The target was the bacteriophage CI repressor N-terminal domain-containing protein from Desulfovibrio.

Target sequence: MDNQNFDEQMGRIKLITGKRTQVELADLLGVKQSSISDAKRRGSIPANWLIVLMRLNCANPEWILTGNGPLFVSFSPIRPLYKTEDEEADYKAKEKVLRQLPTRMLAEELVRRISIS

Starting antibody Fv, with heavy and light chains each numbered sequentially: VH: DVQLQESGPSLVKPSQTLSLTCSVTGDSITGSLQSWIRKFPGNRLEYMGFVFGKTTKSYNPSLKSRISITRDTSKNQYYLDLNSVTTEDTATYYCANGLPEYWGQGTLVTVSA VL: DIVLTQSPATLSVTPGNSVSLSCRASQSVSRLLHWYQQKSHESPRLLIKYASERESGIPSRFSGSGSGTDFTLSINSVETEDFGMYFCQQALNNVFTFGGGTKLEIK

Predicted complex (target, then binder):
Amino acid sequence: MDNQNFDEQMGRIKLITGKRTQVELADLLGVKQSSISDAKRRGSIPANWLIVLMRLNCANPEWILTGNGPLFVSFSPIRPLYKTEDEEADYKAKEKVLRQLPTRMLAEELVRRISIS
Amino acid sequence: DVQLQESGPSLVKPSQTLSLTCSVTGDSITGSLQSWIRKFPGNRLEYMGFVFGKTTKSYNPSLKSRISITRDTSKNQYYLDLNSVTTEDTATYYCANGLPEYWGQGTLVTVSA
Amino acid sequence: DIVLTQSPATLSVTPGNSVSLSCRASQSVSRLLHWYQQKSHESPRLLIKYASERESGIPSRFSGSGSGTDFTLSINSVETEDFGMYFCQQALNNVFTFGGGTKLEIK
Repeated sequence: MDNQNFDEQMGRIKLITGKRTQVELADLLGVKQSSISDAKRRGSIPANWLIVLMRLNCANPEWILTGNGPLFVSFSPIRPLYKTEDEEADYKAKEKVLRQLPTRMLAEELVRRISIS
Repeated sequence: DVQLQESGPSLVKPSQTLSLTCSVTGDSITGSLQSWIRKFPGNRLEYMGFVFGKTTKSYNPSLKSRISITRDTSKNQYYLDLNSVTTEDTATYYCANGLPEYWGQGTLVTVSA
Repeated sequence: DIVLTQSPATLSVTPGNSVSLSCRASQSVSRLLHWYQQKSHESPRLLIKYASERESGIPSRFSGSGSGTDFTLSINSVETEDFGMYFCQQALNNVFTFGGGTKLEIK
């Protein structure tokens, strides 16, 4: 029955937010209390609730829905060397690729660059 | 309302396992994080770890090989086991629930030969 | 590990005056920062959660602000019952840490 799964999901939301009443939770989510009751009747967490909780509480939607993974997530690494958001995003994308490459490949590329400069 | 109380030994010898119990009244433990936190001499707090439900747990990396937090929902209790203690584990141990907003009174555990 | 640095280590204040306590994180913790008060011989008490949300039952003279790396706990018109230790705590990535604390004492 989806209601048991829904009750567990709502319990995790209440844990994350510290909200103990439907009034408090509805206020946090920016919805009416009837929206909480409608979700309970349907047995499902609306997707826009998950977006609000991610933004306000850094909540992990996967953990809310399933109980798996960390409770909170962060997308902001420490990067003091960037001047703009675009430069940061570009560097992170390249860094991710570099970390996935074999060490031998990186070493060979470095040698190649030194040889032609 | 929600009350937490630690119980267990106040003196433990080095190399032994420190075992503490948190008894919770006023609400079920199944709806909250079950946490242990300790305060060292000198007022430094350390979050030791938590469990929630069957699958969610997190331990402080500095304690990872030595710490275990378990629970018994039928008794509304949860437990701390800290293996291979040294004198540096002397602290006041708190059980706590939630973020945490509920704390036990704390129990002083001294590790001494 | 995310390090939380609290300053000052000790703050002396005359009741009635206002103070601000600082907590700085070694990396962004977004809004995942909580403030606790611990009086002598008592357990910690949650004051502020998620940087700025006052816990139920906490007097309105307490307020929190900040996001990312710099956070402030403000106490307007300090009362004699407010002295004690104040700790910040971050909750990012399920590896929670506390700051070293600020002792608030009566001048």

All structures and binding effects described here were computed, and none was measured.

## Variant 1

Heavy leucine 33 to methionine, heavy threonine 55 to serine and light serine 30 to leucine were evaluated together, and the prediction was strongly unfavorable. Heavy Leu33 had packed against target Leu15 and Leu71, heavy Thr55 had hydrogen-bonded to the target Gly67 backbone, and light Ser30 had grazed target Cys58. The variant could not be placed reliably, leaving the cause unresolved.

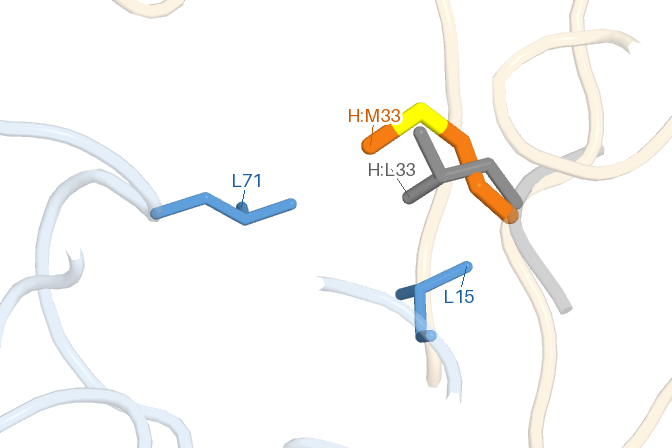
Heavy leucine 33 to methionine, overlaid on the earlier pose, with the old side chain gray, the new one orange, and target Leu15 and Leu71 blue. These views use one predicted model apiece and draw its polar contacts as dashes; a bond that most other predictions lack is treated as absent in the text.

## Variant 2

With light leucine 32 to tyrosine, tyrosine 50 to histidine and leucine 92 to glutamine, predicted affinity sank far below that of the incumbent, still the starting design. Light Leu32 had contacted target Cys58 and Phe72, and light Leu92 target Ser74. Light Tyr50 had lain against target Ile16, Thr17 and Asn57, hydrogen-bonding to the Ile16 backbone. No dependable binding mode emerged to show which replacement mattered.

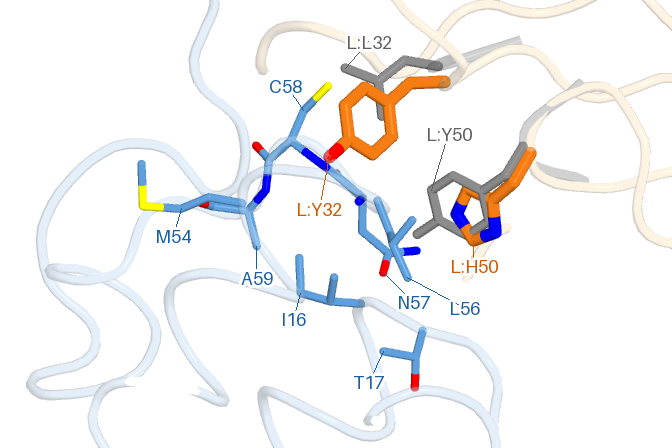
Light tyrosine 50 to histidine and leucine 32 to tyrosine, overlaid on the earlier pose near target Ile16, Asn57 and Cys58.

## Variant 3

Modelling indicated that heavy phenylalanine 52 to tyrosine greatly strengthened the interface. This CDR-H2 ring kept its packing against target Arg12, Leu15 and Trp63 and gained a hydrogen bond to Arg12. The added hydroxyl probably supplied a polar partner without sacrificing aromatic surface. The variant became the incumbent.

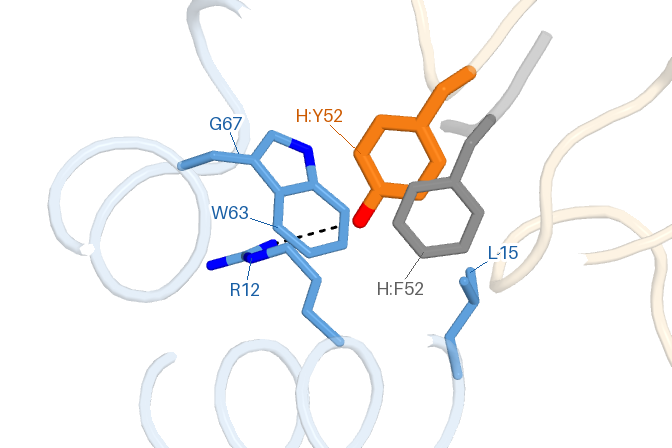
Heavy phenylalanine 52 to tyrosine, with target Arg12, Leu15 and Trp63.

## Variant 4

Relative to the incumbent, light serine 30 to asparagine was predicted to bind about equally. In CDR-L1, serine had skimmed target Cys58 and Ser74, whereas asparagine rested against Cys58. That firmer contact apparently added little, and the replacement was not kept.

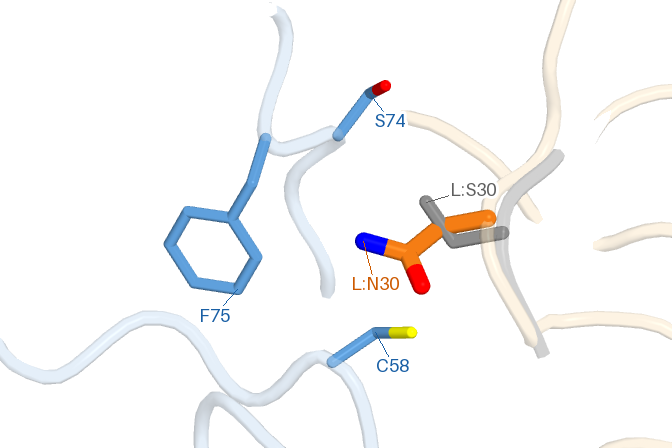
Light serine 30 to asparagine, with target Cys58 and Ser74.

## Variant 5

Heavy leucine 33 to phenylalanine was assessed, and the computed effect was unfavorable. The CDR-H1 ring reached target Leu15 as well as Leu71, but the antibody shifted, perhaps to accommodate its bulk. Despite new contacts at heavy Thr56, the losses included the light Tyr50 bond to target Ile16 and the light Glu53 salt bridge to target Lys19, which now lay near the like-charged light Arg31.

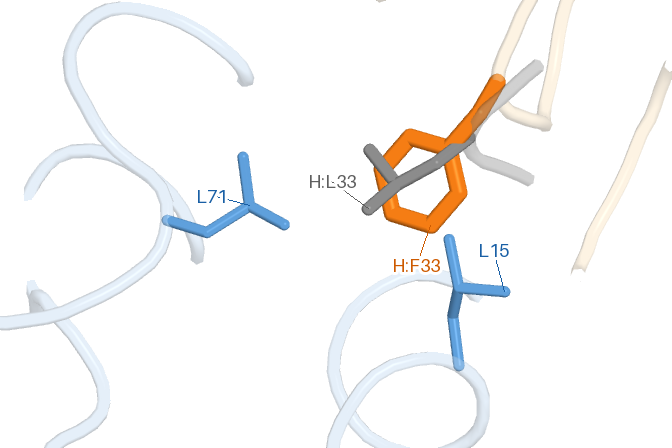
Heavy leucine 33 to phenylalanine, with target Leu15 and Leu71.

## Variant 6

With light arginine 31 to isoleucine and alanine 91 to threonine, expected affinity stayed level with the incumbent's. Light position 31 exchanged target Leu56 for Cys58, while light position 91 remained against target Phe72, now joined by heavy Leu99. The packing seemed roughly equivalent, and the pair was not adopted.

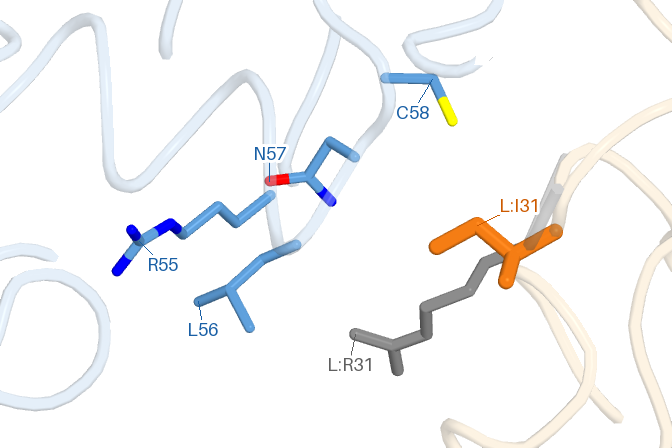
Light arginine 31 to isoleucine, with target Leu56 and Cys58.

## Variant 7

In the model, light lysine 49 to glycine weakened the interface. This framework lysine had hydrogen-bonded to the target Thr17 backbone, whereas glycine made no lasting contact. Gains elsewhere, including light Phe96 against target Phe72, apparently did not compensate.

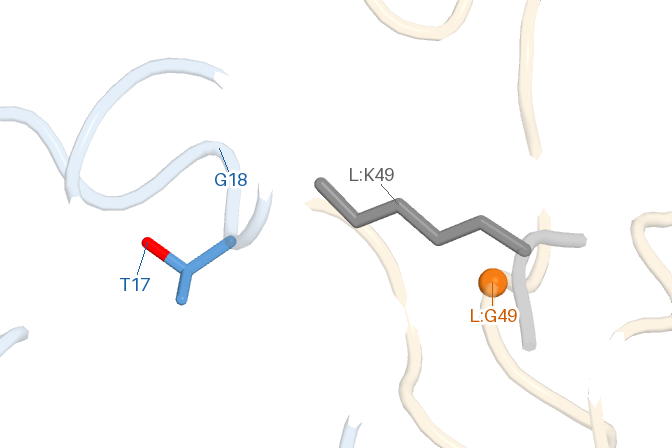
Light lysine 49 to glycine, with target Thr17 and Gly18.

## Variant 8

Against the incumbent, heavy phenylalanine 50 to isoleucine, heavy leucine 99 to phenylalanine and light serine 30 to glycine gave far worse predicted binding. Heavy position 50 lost target Leu71, and light position 30 lost its faint contacts. Heavy Phe99 packed against target Ile16 and Thr17, but the heavy Tyr52 bond to target Arg12 disappeared. These losses plausibly outweighed the new packing, although no replacement was isolated.

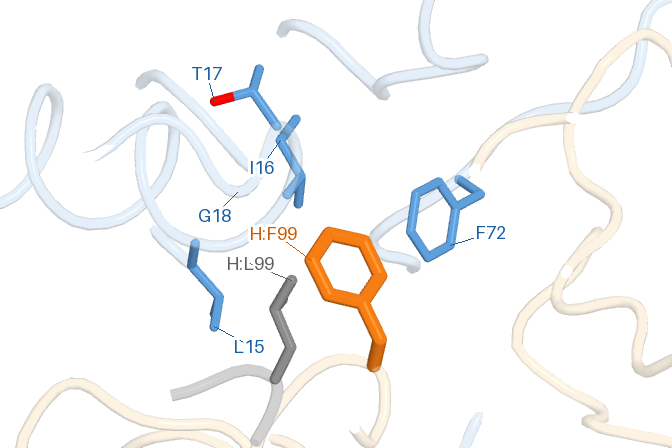
Heavy leucine 99 to phenylalanine, with target Ile16, Thr17 and Phe72.

## Variant 9

Light arginine 31 to lysine was evaluated, and the prediction was neutral. Arginine had lain against target Leu56, while lysine only brushed target Arg55 and Cys58, and light Ser30 settled against target Ser74. As in variant 6, the arginine appeared dispensable. The incumbent stood.

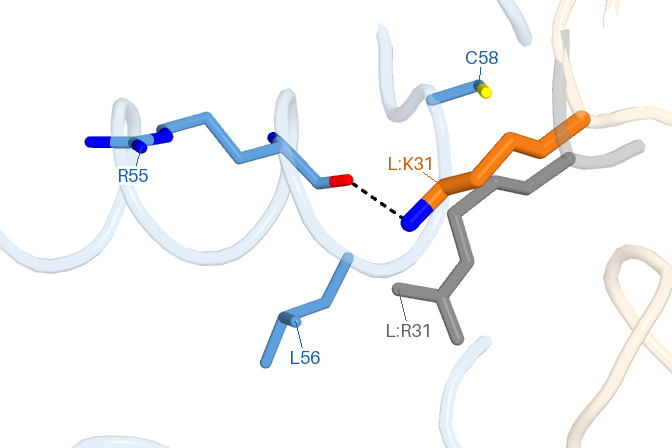
Light arginine 31 to lysine, with target Arg55, Leu56 and Cys58.

## Variant 10

With heavy lysine 57 to isoleucine, light serine 30 to asparagine and light alanine 91 to threonine, computed affinity fell below the incumbent's. Light Asn30 and Thr91 met target Cys58 and Phe72, respectively, as in earlier neutral variants. This cast suspicion on heavy position 57, but neither residue there engaged the target steadily, so the contacts did not explain the decline.

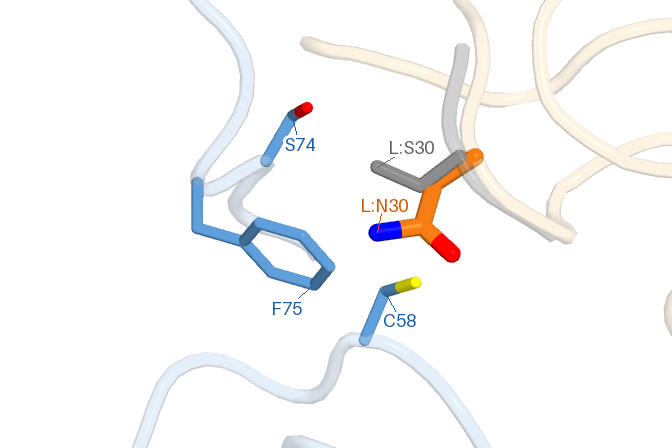
Light serine 30 to asparagine, with target Cys58, Ser74 and Phe75.

## Variant 11

Modelling indicated that heavy tyrosine 52 to glutamate weakened the interface. Glutamate packed against and hydrogen-bonded to target Trp63 but gave up target Arg12 and Leu15. No salt bridge to that arginine appeared, suggesting that opposite charge alone could not replace the ring's reach and surface.

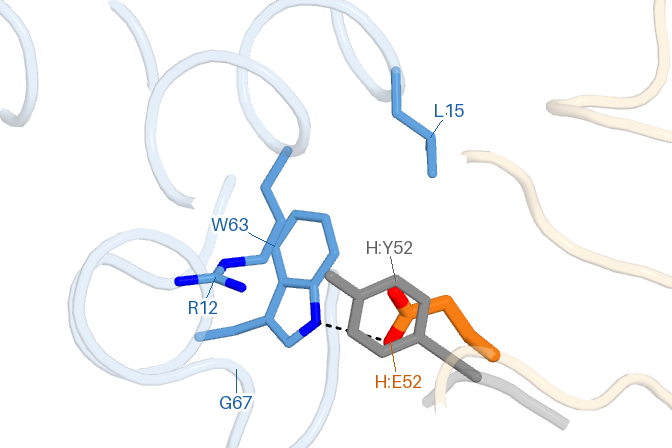
Heavy tyrosine 52 to glutamate, with target Arg12, Leu15 and Trp63.

## Variant 12

Relative to the incumbent, light leucine 92 to glutamine was expected to bind about the same. This CDR-L3 position traded packing against target Val73 and Ser74 for a hydrogen bond to the target Asn57 backbone. The antibody moved, and light Tyr50 switched its backbone bond from target Ile16 to Leu15. Gains and losses seemingly cancelled, and leucine was retained.

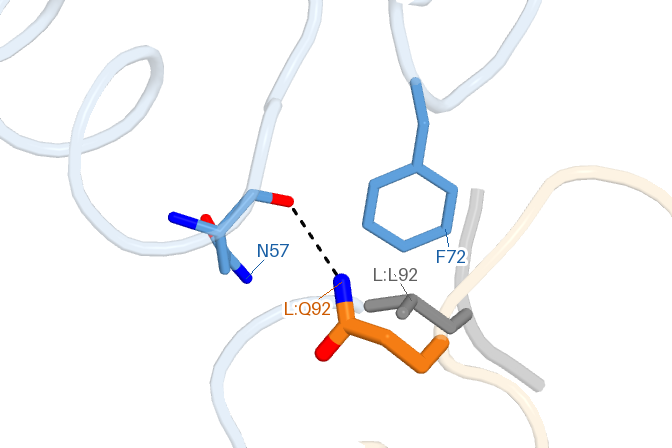
Light leucine 92 to glutamine, with the old binder overlaid on the new pose near target Asn57 and Phe72.

## Variant 13

Light leucine 32 to phenylalanine was examined, and the predicted effect was unfavorable. The ring kept target Phe72 but exchanged target Cys58 for Asn57. The binding mode shifted, breaking the heavy Tyr52 bond to target Arg12 and bringing light Arg31 near target Lys19. New backbone bonds formed, but as in variant 5, enlarging a leucine seemed to disturb distant contacts.

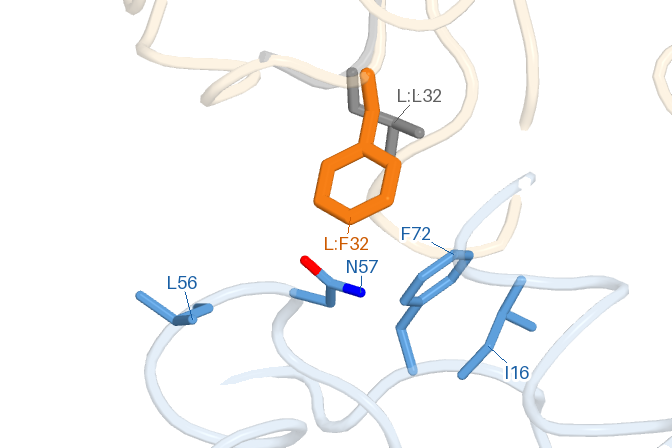
Light leucine 32 to phenylalanine, with the old binder overlaid on the new pose near target Asn57 and Phe72.

## Variant 14

With heavy threonine 56 to glutamine, light arginine 31 to isoleucine and light alanine 91 to threonine, predicted affinity rose above the incumbent's. Heavy Thr56 had scarcely reached target Gly67 and Gly69, whereas glutamine hydrogen-bonded to target Trp63 and the Gly69 backbone. Light Asn94 also gained a bond to that backbone. The light replacements repeated their contacts from the neutral variant 6, so the longer CDR-H2 amide probably made the difference. All three were carried forward.

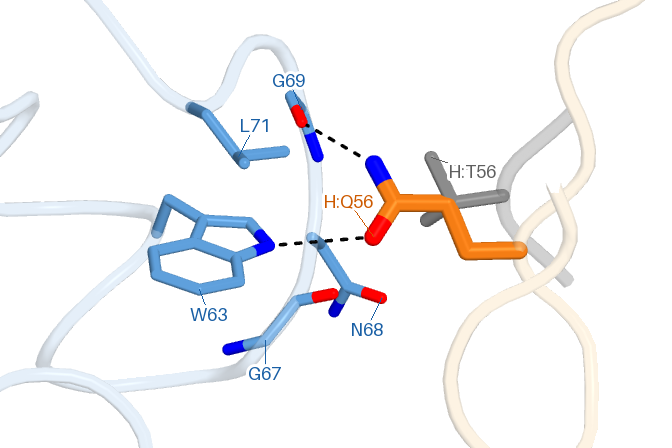
Heavy threonine 56 to glutamine, with target Trp63, Gly67 and Gly69.

## Variant 15

In the model, light leucine 32 to isoleucine, tyrosine 50 to lysine and leucine 92 to glycine greatly weakened the interface. The first two positions kept their target partners, but light Gly92 lost target Ser74 and light Asn94 lost target Pro70. Glycine may have loosened CDR-L3, though poorer packing by the other replacements could not be excluded.

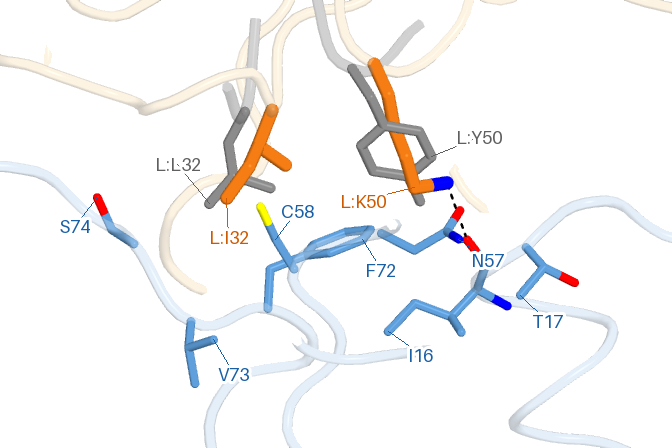
Light tyrosine 50 to lysine and leucine 32 to isoleucine, with target Ile16, Asn57, Cys58 and Phe72.

## Variant 16

Compared with the incumbent, light tyrosine 50 to valine with light asparagine 94 to arginine was predicted to bind far worse. The tyrosine had bonded to the backbone of target Ile16, and the asparagine to that of target Gly69 and Leu71. Valine's side chain cannot hydrogen-bond and arginine is much longer than asparagine, but without a trustworthy complex either explanation remained tentative.

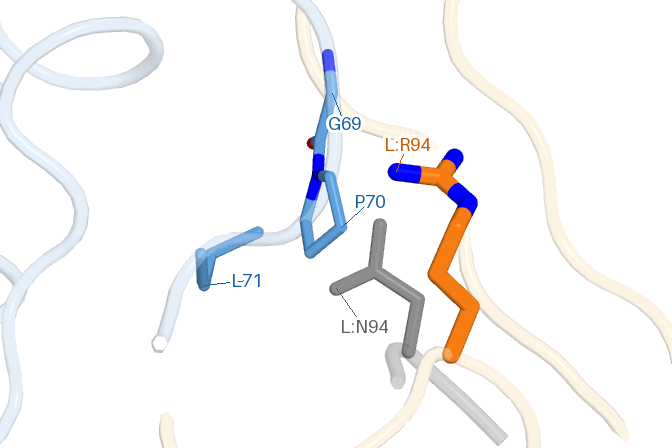
Light asparagine 94 to arginine, overlaid on the earlier pose near target Gly69, Pro70 and Leu71.

## Variant 17

Heavy tyrosine 52 to leucine was evaluated, and the prediction was strongly unfavorable. Tyrosine had engaged target Arg12, Leu15 and Trp63, while the leucine variant found no convincing placement. Together with variants 3 and 11, this suggested that both ring and hydroxyl mattered.

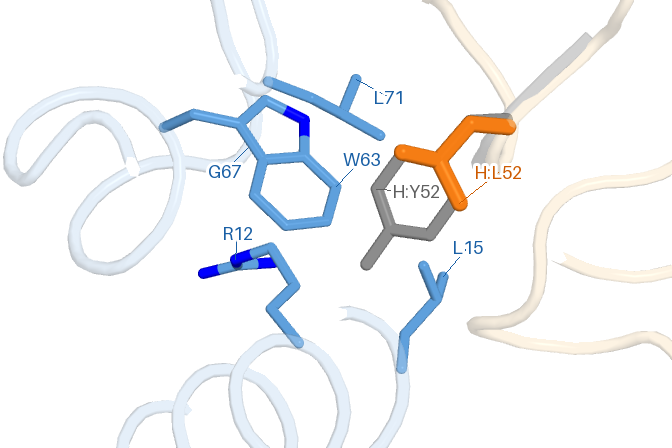
Heavy tyrosine 52 to leucine, overlaid on the earlier pose near target Arg12, Leu15 and Trp63.

## Variant 18

With heavy proline 100 to leucine and light serine 30 to asparagine, modelled affinity rose above the incumbent's, and both were kept. Light Asn30 again met target Cys58, while neither residue at heavy position 100 held a target contact. Neighboring heavy Leu99 moved from target Phe72 to Leu15 and Ile16, as heavy Tyr52 lost target Leu15 and light Lys49 lost its backbone bond. Removing proline may have let CDR-H3 repack, but the asparagine had been neutral only in an earlier background, so credit remained uncertain.

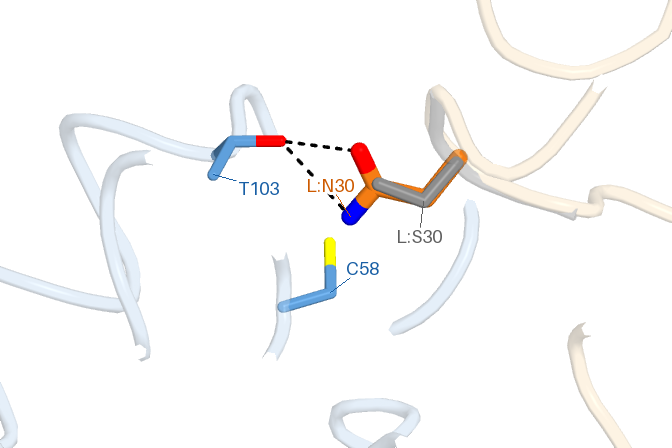
Light serine 30 to asparagine, with the old binder overlaid on the new pose near target Cys58 and Thr103.

## Final design and target preferences

Variant 18 was the best overall, with a confidently modelled interface and far better predicted binding than the start. It carried heavy Tyr52, Gln56 and Leu100 and light Asn30, Ile31 and Thr91.

Final sequence: VH: DVQLQESGPSLVKPSQTLSLTCSVTGDSITGSLQSWIRKFPGNRLEYMGFVYGKTQKSYNPSLKSRISITRDTSKNQYYLDLNSVTTEDTATYYCANGLLEYWGQGTLVTVSA VL: DIVLTQSPATLSVTPGNSVSLSCRASQSVNILLHWYQQKSHESPRLLIKYASERESGIPSRFSGSGSGTDFTLSINSVETEDFGMYFCQQTLNNVFTFGGGTKLEIK

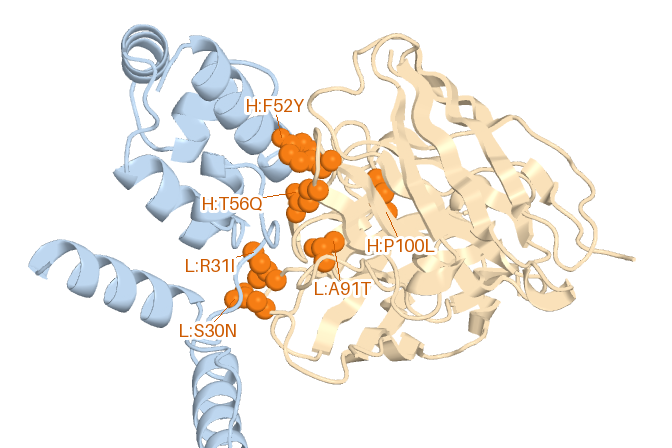
The final complex, with the target pale blue, the binder pale orange and side chains that differ from the start as orange spheres.

The predictions favored tyrosine at heavy 52, against target Arg12 and Trp63, and a long amide at heavy 56, reaching target Trp63 and Gly69. They favored leucines at heavy 33, heavy 99 and light 32 over the hydrophobic surface of target Leu15, Ile16, Leu71 and Phe72. Light Tyr50 and Asn94 supplied hydrogen bonds to the target backbone, although neither was varied alone. Light positions 30, 31 and 91 tolerated some change, and light 92 accepted glutamine.

The predictions disfavored phenylalanine at heavy 33 or light 32, loss of the ring at heavy 52, and glycine at light 49. Overall, they favored added hydrogen bonds that preserved existing packing over added bulk that displaced the antibody.